Client: The target is a bacterial transcriptional regulator, with this sequence: MALFGASTEYILHSLLWLVENPEPVSSLDLAELQNIPAAFVAKQLPKLEKAGILKACEGLRGGYRLARPPEAINVLDVVDAVEGRKTLFNCQEIRGRCALFQDNPPEWASRGVCSIHGVMLRAEQAMRHELSQTSLADLVQSVRDKSPPPFLGEARSWFEERAQTRRTAQVRKRRQRDNQSIHPPQGKTNNA

The starting binder is a nanobody: DVQLVESGGGSVQAGGSLRLSCAASGRTSDILMIAWFRQAPGKEREFVVAIHWKKGRPSYADSVKGRFTISVDNAKDTVYLQMNSLKPEDTAVYYCAAVLLGTSFASSDAYWGLGTQVTVSS

This is the structural model for those sequences.
């Protein structure tokens, strides 16, 4: 079982697409571009807004954009927002529960941080240290180094075409609703 | 541990200037990044600018680009924010924040100052 769930993987990839797109992108478009569950993406993005990584934008051009420049968002920011602040080791203070103490543990047995807890704490800190040193800008640069130059522009065009389709559909819905309200039904109507 | 103390806030007319300072003490050699955030009454805290502590490379929010300039004096462990062409929309409490190796702004282990009030009147 991985220490970080699919949430972290899917969200990091989603954020890379936002770095390269100046317009807000919907959670649905992010999910469909990457072929990942739309309900999952929609559930996670508000956590990133609360953490100050994303900003929600309303209206027909609505969606999400980065709230900070990609150079000011590191991988640990994203992990903490998605997963919460996790500890790798929950010390149970077993050293004080030794049967040889017969429920009367001596003071030396619980003095300070035990050696096992110390090792696990340092391992956690090393992991967080590593994640804090890589920004979203660094990750995007790595993608640019590996991909053909037009690749990111193709994604931008893909997002824009989907946004335009939604705007066109919303205009048609408004026309249909306005036509229905020219002759509004009396009272308690259930339109099919 | 790191302690951050802001200063330089105050009241100014639109178009004026202010210079904020953030003095860092404690484990300052472990700082990765210092940032300024601001929060106006009834609004969410928003990012203003960050600077990498050792590389000195700043990153600005679009709303302040060209008007605000951040700099670091490593000899004094102090960050300065020069704010020019101030607008009423810049009125907020300004917070200095630091992340060290292994911390993030998204968690409770980032370090924050108490804030300094900036008021810009029309």
């Amino acid at each position: 079982m991985a220490l970080f769930g699919a949430s972290t993987e899917y969200i990091l990839h989603s954020l890379l697409w936002l770095v390269e797109n100046p317009e807000p992108v919907s959670s649905l478009d992010l999910a469909e571009l990457q072929n990942i569950p739309a309900a999952f993406v929609a559930k996670q993005l508000p956590k990133l807004e609360k953490a100050g990584i994303l900003k929600a934008c309303e209206g027909l051009r609505g969606g999400y954009r980065l709230a900070r420049p990609p150079e000011a968002i590191n991988v640990l920011d994203v992990v903490d927002a998605v997963e919460g602040r996790k500890t790798l080791f929950n010390c149970q203070e077993i050293r004080g529960r030794c049967a040889l103490f017969q429920d009367n543990p001596p003071e030396w047995a619980s003095r300070g941080v035990c050696s096992i807890h110390g090792v696990m704490l340092r391992a956690e800190q090393a992991m967080r240290h590593e994640l804090s040193q890589t920004s979203l800008a660094d990750l995007v640069q790595s993608v640019r180094d590996k991909s053909p130059p037009p690749f990111l522009g193709e994604a931008r065009s893909w997002f824009e075409e989907r946004a335009q389709t939604r705007r066109t559909a919303q205009v048609r819905k408004r026309r249909q609703r306005d036509n229905q309200s020219i002759h509004p039904p009396q009272g308690k109507t259930n339109n099919a | 541990d790191v302690q951050l103390v802001e200063s330089g806030g105050g009241s100014v007319q639109a178009g004026g200037s202010l210079r904020l300072s953030c003095a860092a003490s404690g484990r300052t050699s472990d700082i990765l990044m210092i940032a300024w955030f601001r929060q106006a009454p009834g609004k969410e805290r928003e990012f203003v600018v960050a600077i990498h502590w050792k590389k000195g490379r700043p990153s600005y929010a679009d709303s302040v680009k060209g008007r605000f300039t951040i700099s670091v004096d490593n000899a004094k462990d102090t960050v300065y924010l020069q704010m020019n062409s101030l607008k009423p929309e810049d009125t907020a409490v300004y917070y200095c924040a630091a992340v060290l190796l292994g911390t993030s702004f998204a968690s409770s282990d980032a370090y924050w100052g108490l804030g300094t009030q900036v008021t810009v009147s029309s």

Where does it sit?

Consultant: On helices and adjoining loops, around target residues R68 to R85 and R128 to Q133. The nanobody's CDR3 loop reaches both stretches, with further contacts from CDR1, CDR2 and the framework. Nothing here is measured: structures and effects on binding alike are a model's predictions. Each step is compared with the best design so far, the reference.

Client: The first step makes the binder edits S59→N and L101→Y. What happens?

Consultant: S59 in CDR2 rests against target P69, and L101 in CDR3 against target H129 and Q133. The pair is predicted to destabilize the complex greatly. No reliable pose emerges, so neither edit can be singled out, and the starting design remains the reference.

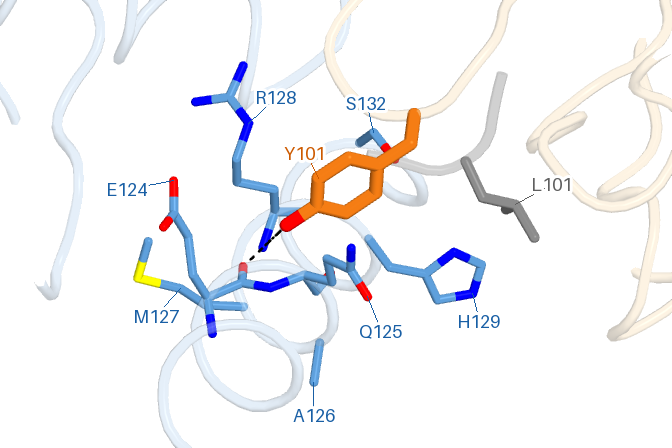
Binder edit L101→Y near target R128, H129 and S132, with the old side chain gray, the new one orange and target residues blue. Each close-up shows one of several predicted models, with close polar atoms joined by dashes; only those that persist from model to model count as bonds in the text.

Client: What about R57→T?

Consultant: R57, in CDR2, has no lasting contact with the target. This edit is predicted to stabilize the complex, and it is carried forward. Threonine makes no lasting contact either, so the contacts don't explain the gain.

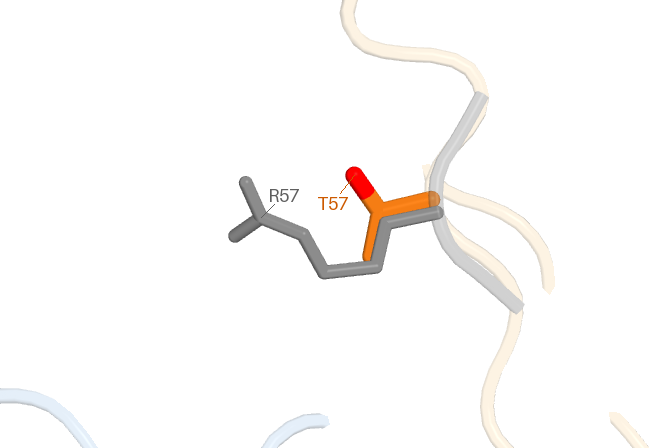
Binder edit R57→T, with no target residue near enough to show.

Client: And S59→D?

Consultant: Serine touches P69 in a target loop. The prediction is strong destabilization. Aspartate keeps that contact but also meets target E71, and repulsion between their negative charges is the likely cost.

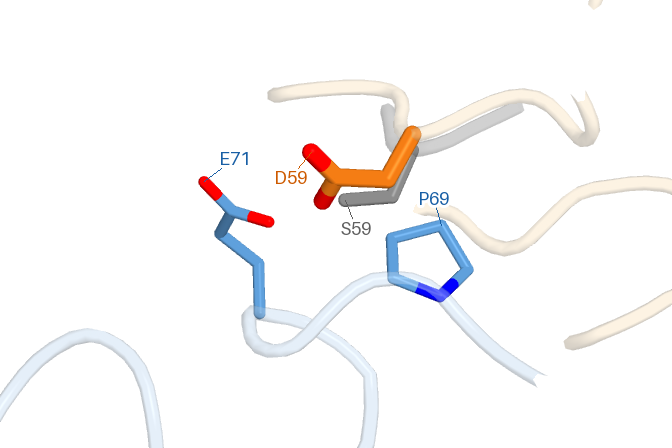
Binder edit S59→D beside target P69 and E71.

Client: How does L101→G with G102→M fare?

Consultant: L101 lies against target H129 and Q133, with a backbone hydrogen bond to H129. G102 makes backbone hydrogen bonds to target R128 and S132. Together the edits are predicted to destabilize the complex severely, leaving no dependable pose. Glycine may let CDR3 approach the helix more closely than methionine can, though losing leucine could also matter.

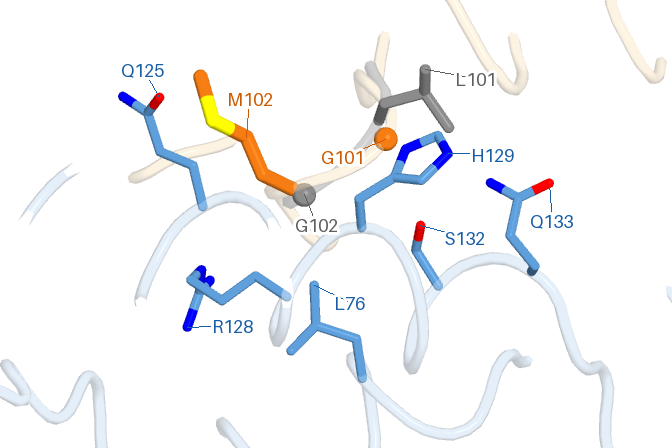
Binder edits L101→G and G102→M near target R128, H129, S132 and Q133.

Client: What does G102→N do alone?

Consultant: It replaces the glycine bonded to target R128 and S132, and a large destabilization is predicted. The binder cannot be placed with confidence. Those bonds involve the backbone, so I suspect that adding a side chain crowds the helix or alters the loop's shape.

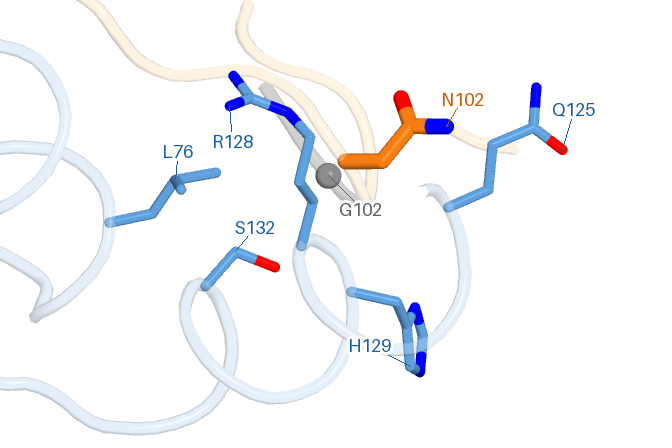
Binder edit G102→N near target L76, R128, H129 and S132.

Client: And G102→D?

Consultant: The same backbone bonds to target R128 and S132 are at stake. This is predicted to destabilize the complex sharply, with no trustworthy pose. Aspartate could in principle pair with arginine, but glycine's small size and backbone freedom appear to count for more.

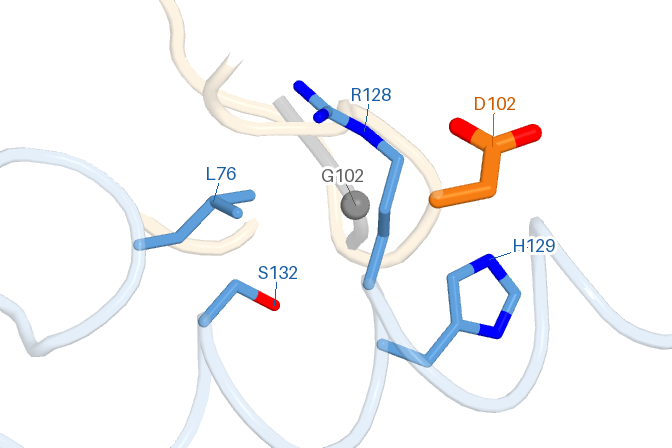
Binder edit G102→D, laid onto the reference pose, near target L76, R128, H129 and S132.

Client: What comes of S108→G with D109→E?

Consultant: In CDR3, S108 has no persistent target contact, while D109 forms salt bridges with target R85 and R128, close to the negative target D80. The edits are predicted to stabilize the complex, and both join T57 in the reference. E109 keeps those charge interactions and also lies against R85, as binder S107 now does. Binder F37 and F105 lose contact with target R68. Glutamate's extra reach may suit the arginines, or glycine may help the loop settle; the step doesn't separate them.

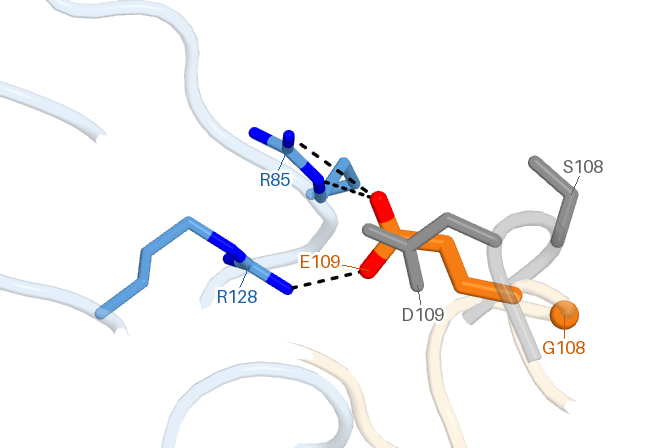
Binder edits S108→G and D109→E with target R85 and R128.

Client: What is the effect of S104→N?

Consultant: S104, in CDR3, nestles against target L76 and D77 and hydrogen-bonds to D80. Asparagine is expected to destabilize the complex greatly. Its pose is uncertain, but a longer polar group may be unable to bond where serine's short hydroxyl does.

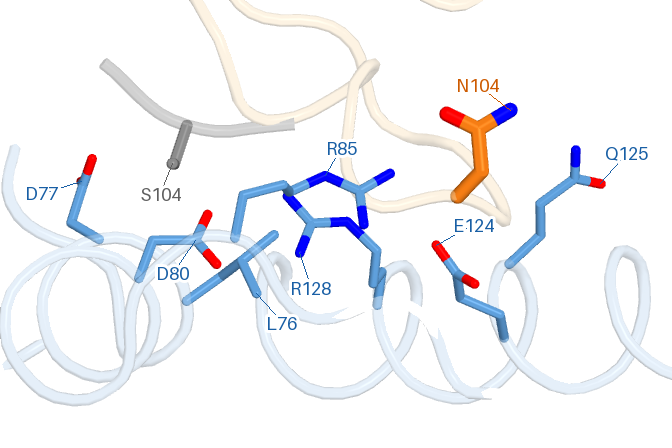
Binder edit S104→N, laid onto the reference pose, near target L76, D77, D80 and R128.

Client: Suppose L32→Y comes with F105→D?

Consultant: L32 in CDR1 touches target S132, and F105 in CDR3 has a backbone hydrogen bond to target D77. Severe destabilization is predicted, without a credible pose. Placing aspartate near D77 could cause repulsion, but the bulkier tyrosine may contribute too.

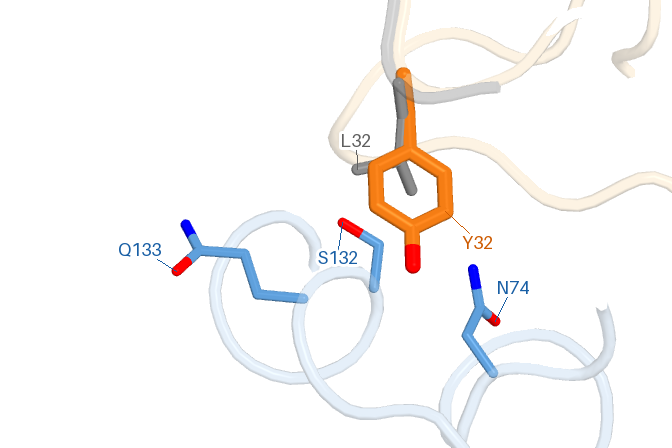
Binder edit L32→Y near target N74, S132 and Q133.

Client: And L32→W with M33→F?

Consultant: These CDR1 neighbours touch target S132 and A72, respectively. The combination is predicted to destabilize the complex heavily. F33 still meets A72, while W32 leaves S132 for target A72, N74 and S135. The larger rings may fit this edge of the site poorly, so reaching new residues need not help.

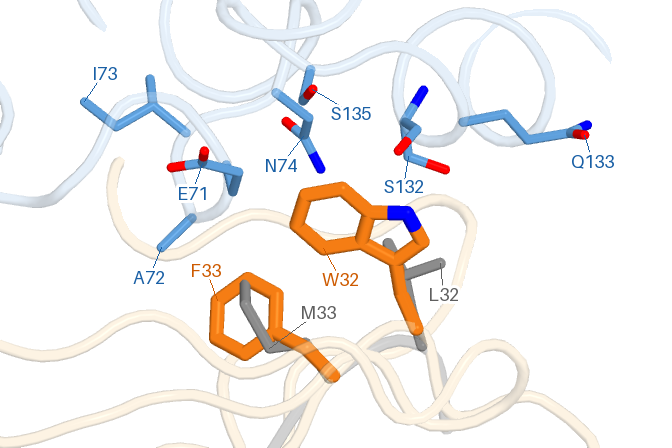
Binder edits L32→W and M33→F near target A72, N74, S132 and S135.

Client: What about L101→V with G102→M?

Consultant: Leucine leans on target H129 and Q133, and glycine bonds to target R128 and S132. The complex is predicted to be strongly destabilized, and its arrangement is unresolved. Given the single edits at binder position 102, losing glycine is the likelier cause.

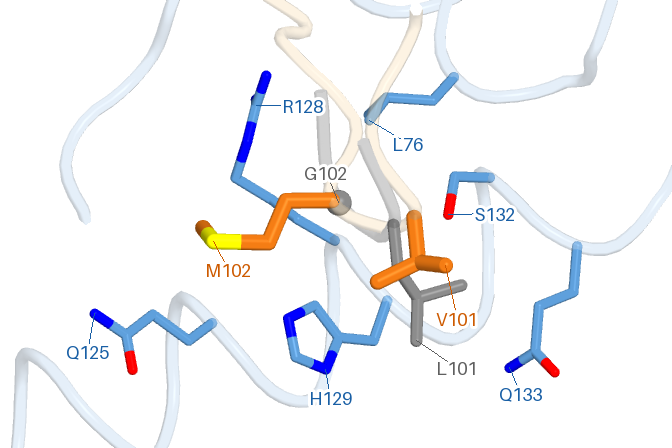
Binder edits L101→V and G102→M, laid onto the reference pose, near target R128, H129, S132 and Q133.

Client: How does S104→V turn out?

Consultant: Serine sits by target L76 and D77, bonding to D80. Valine is predicted to destabilize the complex greatly, and no convincing pose results. It has no hydroxyl to offer D80, and its branched shape may crowd the spot.

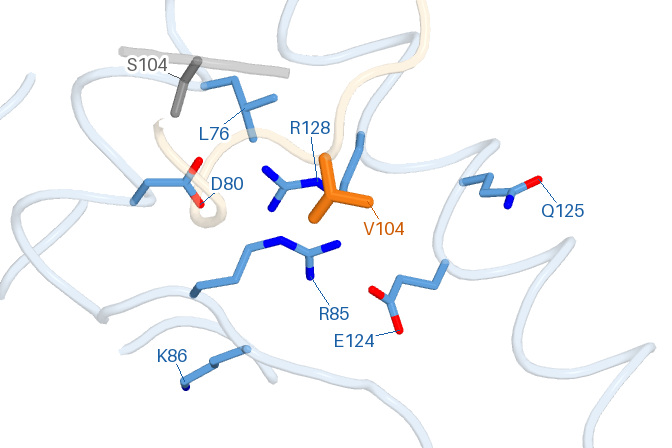
Binder edit S104→V, laid onto the reference pose, near target L76, D80, R85 and R128.

Client: And L101→N?

Consultant: Leucine provides a nonpolar surface against target H129 and Q133. Predicted stability is essentially unchanged, so the reference stays. Asparagine still touches H129 and hydrogen-bonds to Q133, perhaps trading packing for a polar contact of similar worth.

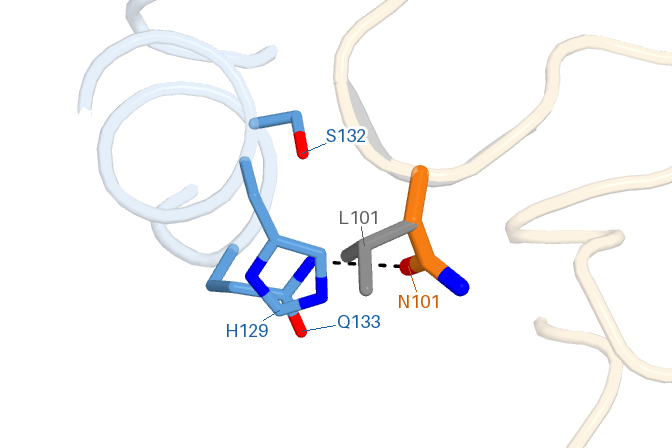
Binder edit L101→N beside target H129, S132 and Q133.

Client: What follows from L101→Y with E109→Y?

Consultant: L101 contacts target H129 and Q133, and E109 pairs with target R85 and R128. These edits are predicted to destabilize the complex by a wide margin. Y101 retains leucine's partners. Y109 touches target D80 and R85 and hydrogen-bonds to R85, but the salt bridges are gone. Binder A106 loses target D77 and binder S107 loses R85, while binder F105 regains target R68. The missing negative charge seems the likeliest cause, though it isn't isolated.

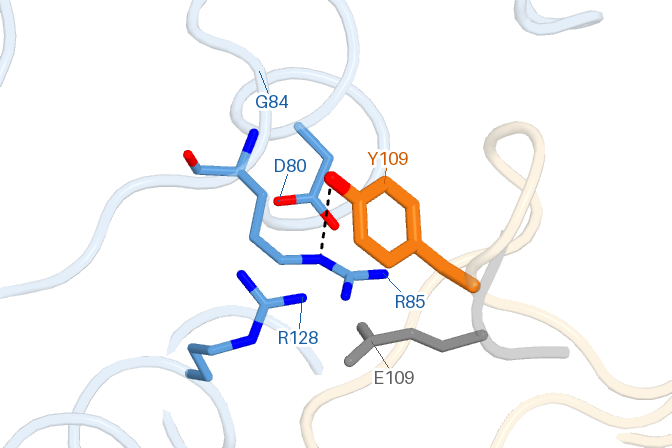
Binder edit E109→Y near target D80, R85 and R128.

Client: And S59→V with L101→Y?

Consultant: Serine meets target P69, and leucine target H129 and Q133. The complex is predicted to be about as stable as before, and neither edit is kept. V59 touches P69 and target E71, Y101 keeps leucine's partners, and binder F37 regains target R68. Unless the effects cancel, both edits are tolerated. That suggests N59 and Y109 are the trouble in the earlier pairings with Y101.

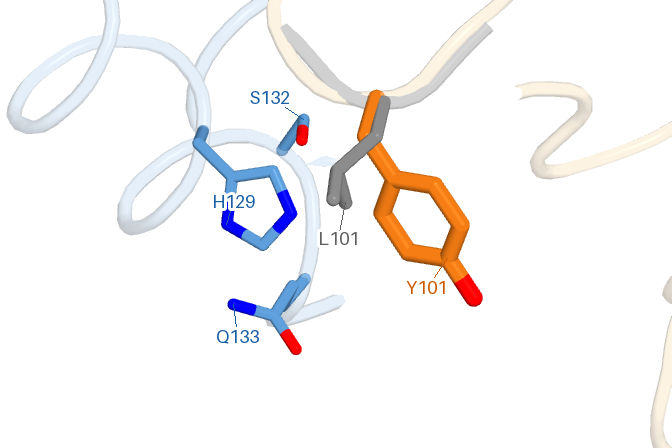
Binder edit L101→Y beside target H129, S132 and Q133.

Client: What does S104→Y give?

Consultant: It replaces the serine that touches target L76 and D77 and bonds to D80. A large destabilization is predicted, with no well-defined pose. Tyrosine has a hydroxyl, but at the far end of a ring that probably doesn't fit.

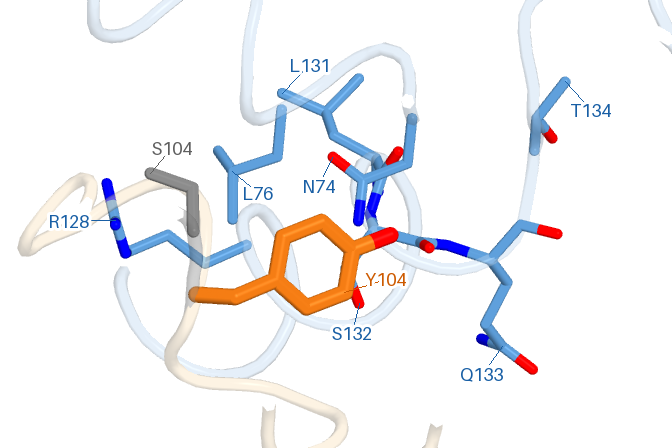
Binder edit S104→Y, laid onto the reference pose, near target L76, R128, L131 and S132.

Client: And S59→L?

Consultant: Serine's contact is target P69. Leucine is predicted to destabilize the complex strongly. It loses P69 and meets target E71 and A72 instead. Since valine appears tolerated, leucine's length is a more plausible problem than its nonpolar character.

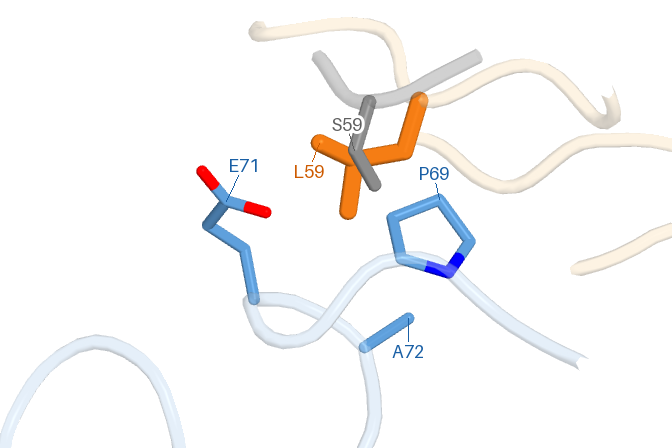
Binder edit S59→L near target P69, E71 and A72.

Client: Which design is best overall?

Consultant: The one carrying R57→T, S108→G and D109→E. Together they are predicted to stabilize the complex greatly relative to the start, and the modelled interface is confident. Its sequence is: DVQLVESGGGSVQAGGSLRLSCAASGRTSDILMIAWFRQAPGKEREFVVAIHWKKGTPSYADSVKGRFTISVDNAKDTVYLQMNSLKPEDTAVYYCAAVLLGTSFASGEAYWGLGTQVTVSS

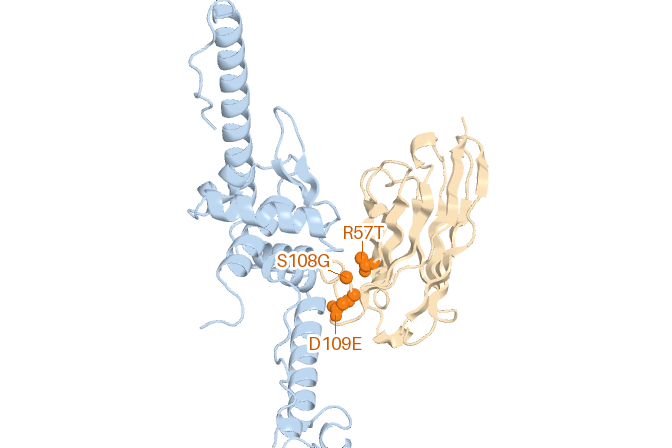
The final complex, with the target pale blue, the binder pale orange and side chains that differ from the start as orange spheres.

Client: So what does this target want from a binder?

Consultant: The predictions favor a close-fitting CDR3 with small residues at its centre. Glycine at 102 makes backbone bonds to target R128 and S132, and serine at 104 bonds to target D80; every replacement tried at either is strongly disfavored. Binder F105, A106 and S107 extend the contact across target D77, D80, A81 and R85. An acidic residue at binder 109 appears to suit target R85 and R128, with glutamate favored when accompanied by G108.

Around that core, binder L32 meets target S132, while binder M33 and framework F47 cover the target loop from R68 to A72. Binder position 101 looks permissive, accepting leucine, asparagine and apparently tyrosine. Position 59 favors something compact and uncharged, serine or perhaps valine, and threonine is favored over arginine at 57 for reasons the contacts don't reveal.

The predictions argue against enlarging binder 102 or 104, putting a negative or longer side chain at 59, and giving up the charge at 109. They also disfavor aromatic rings at 32 and 33 together, and Y32 combined with D105.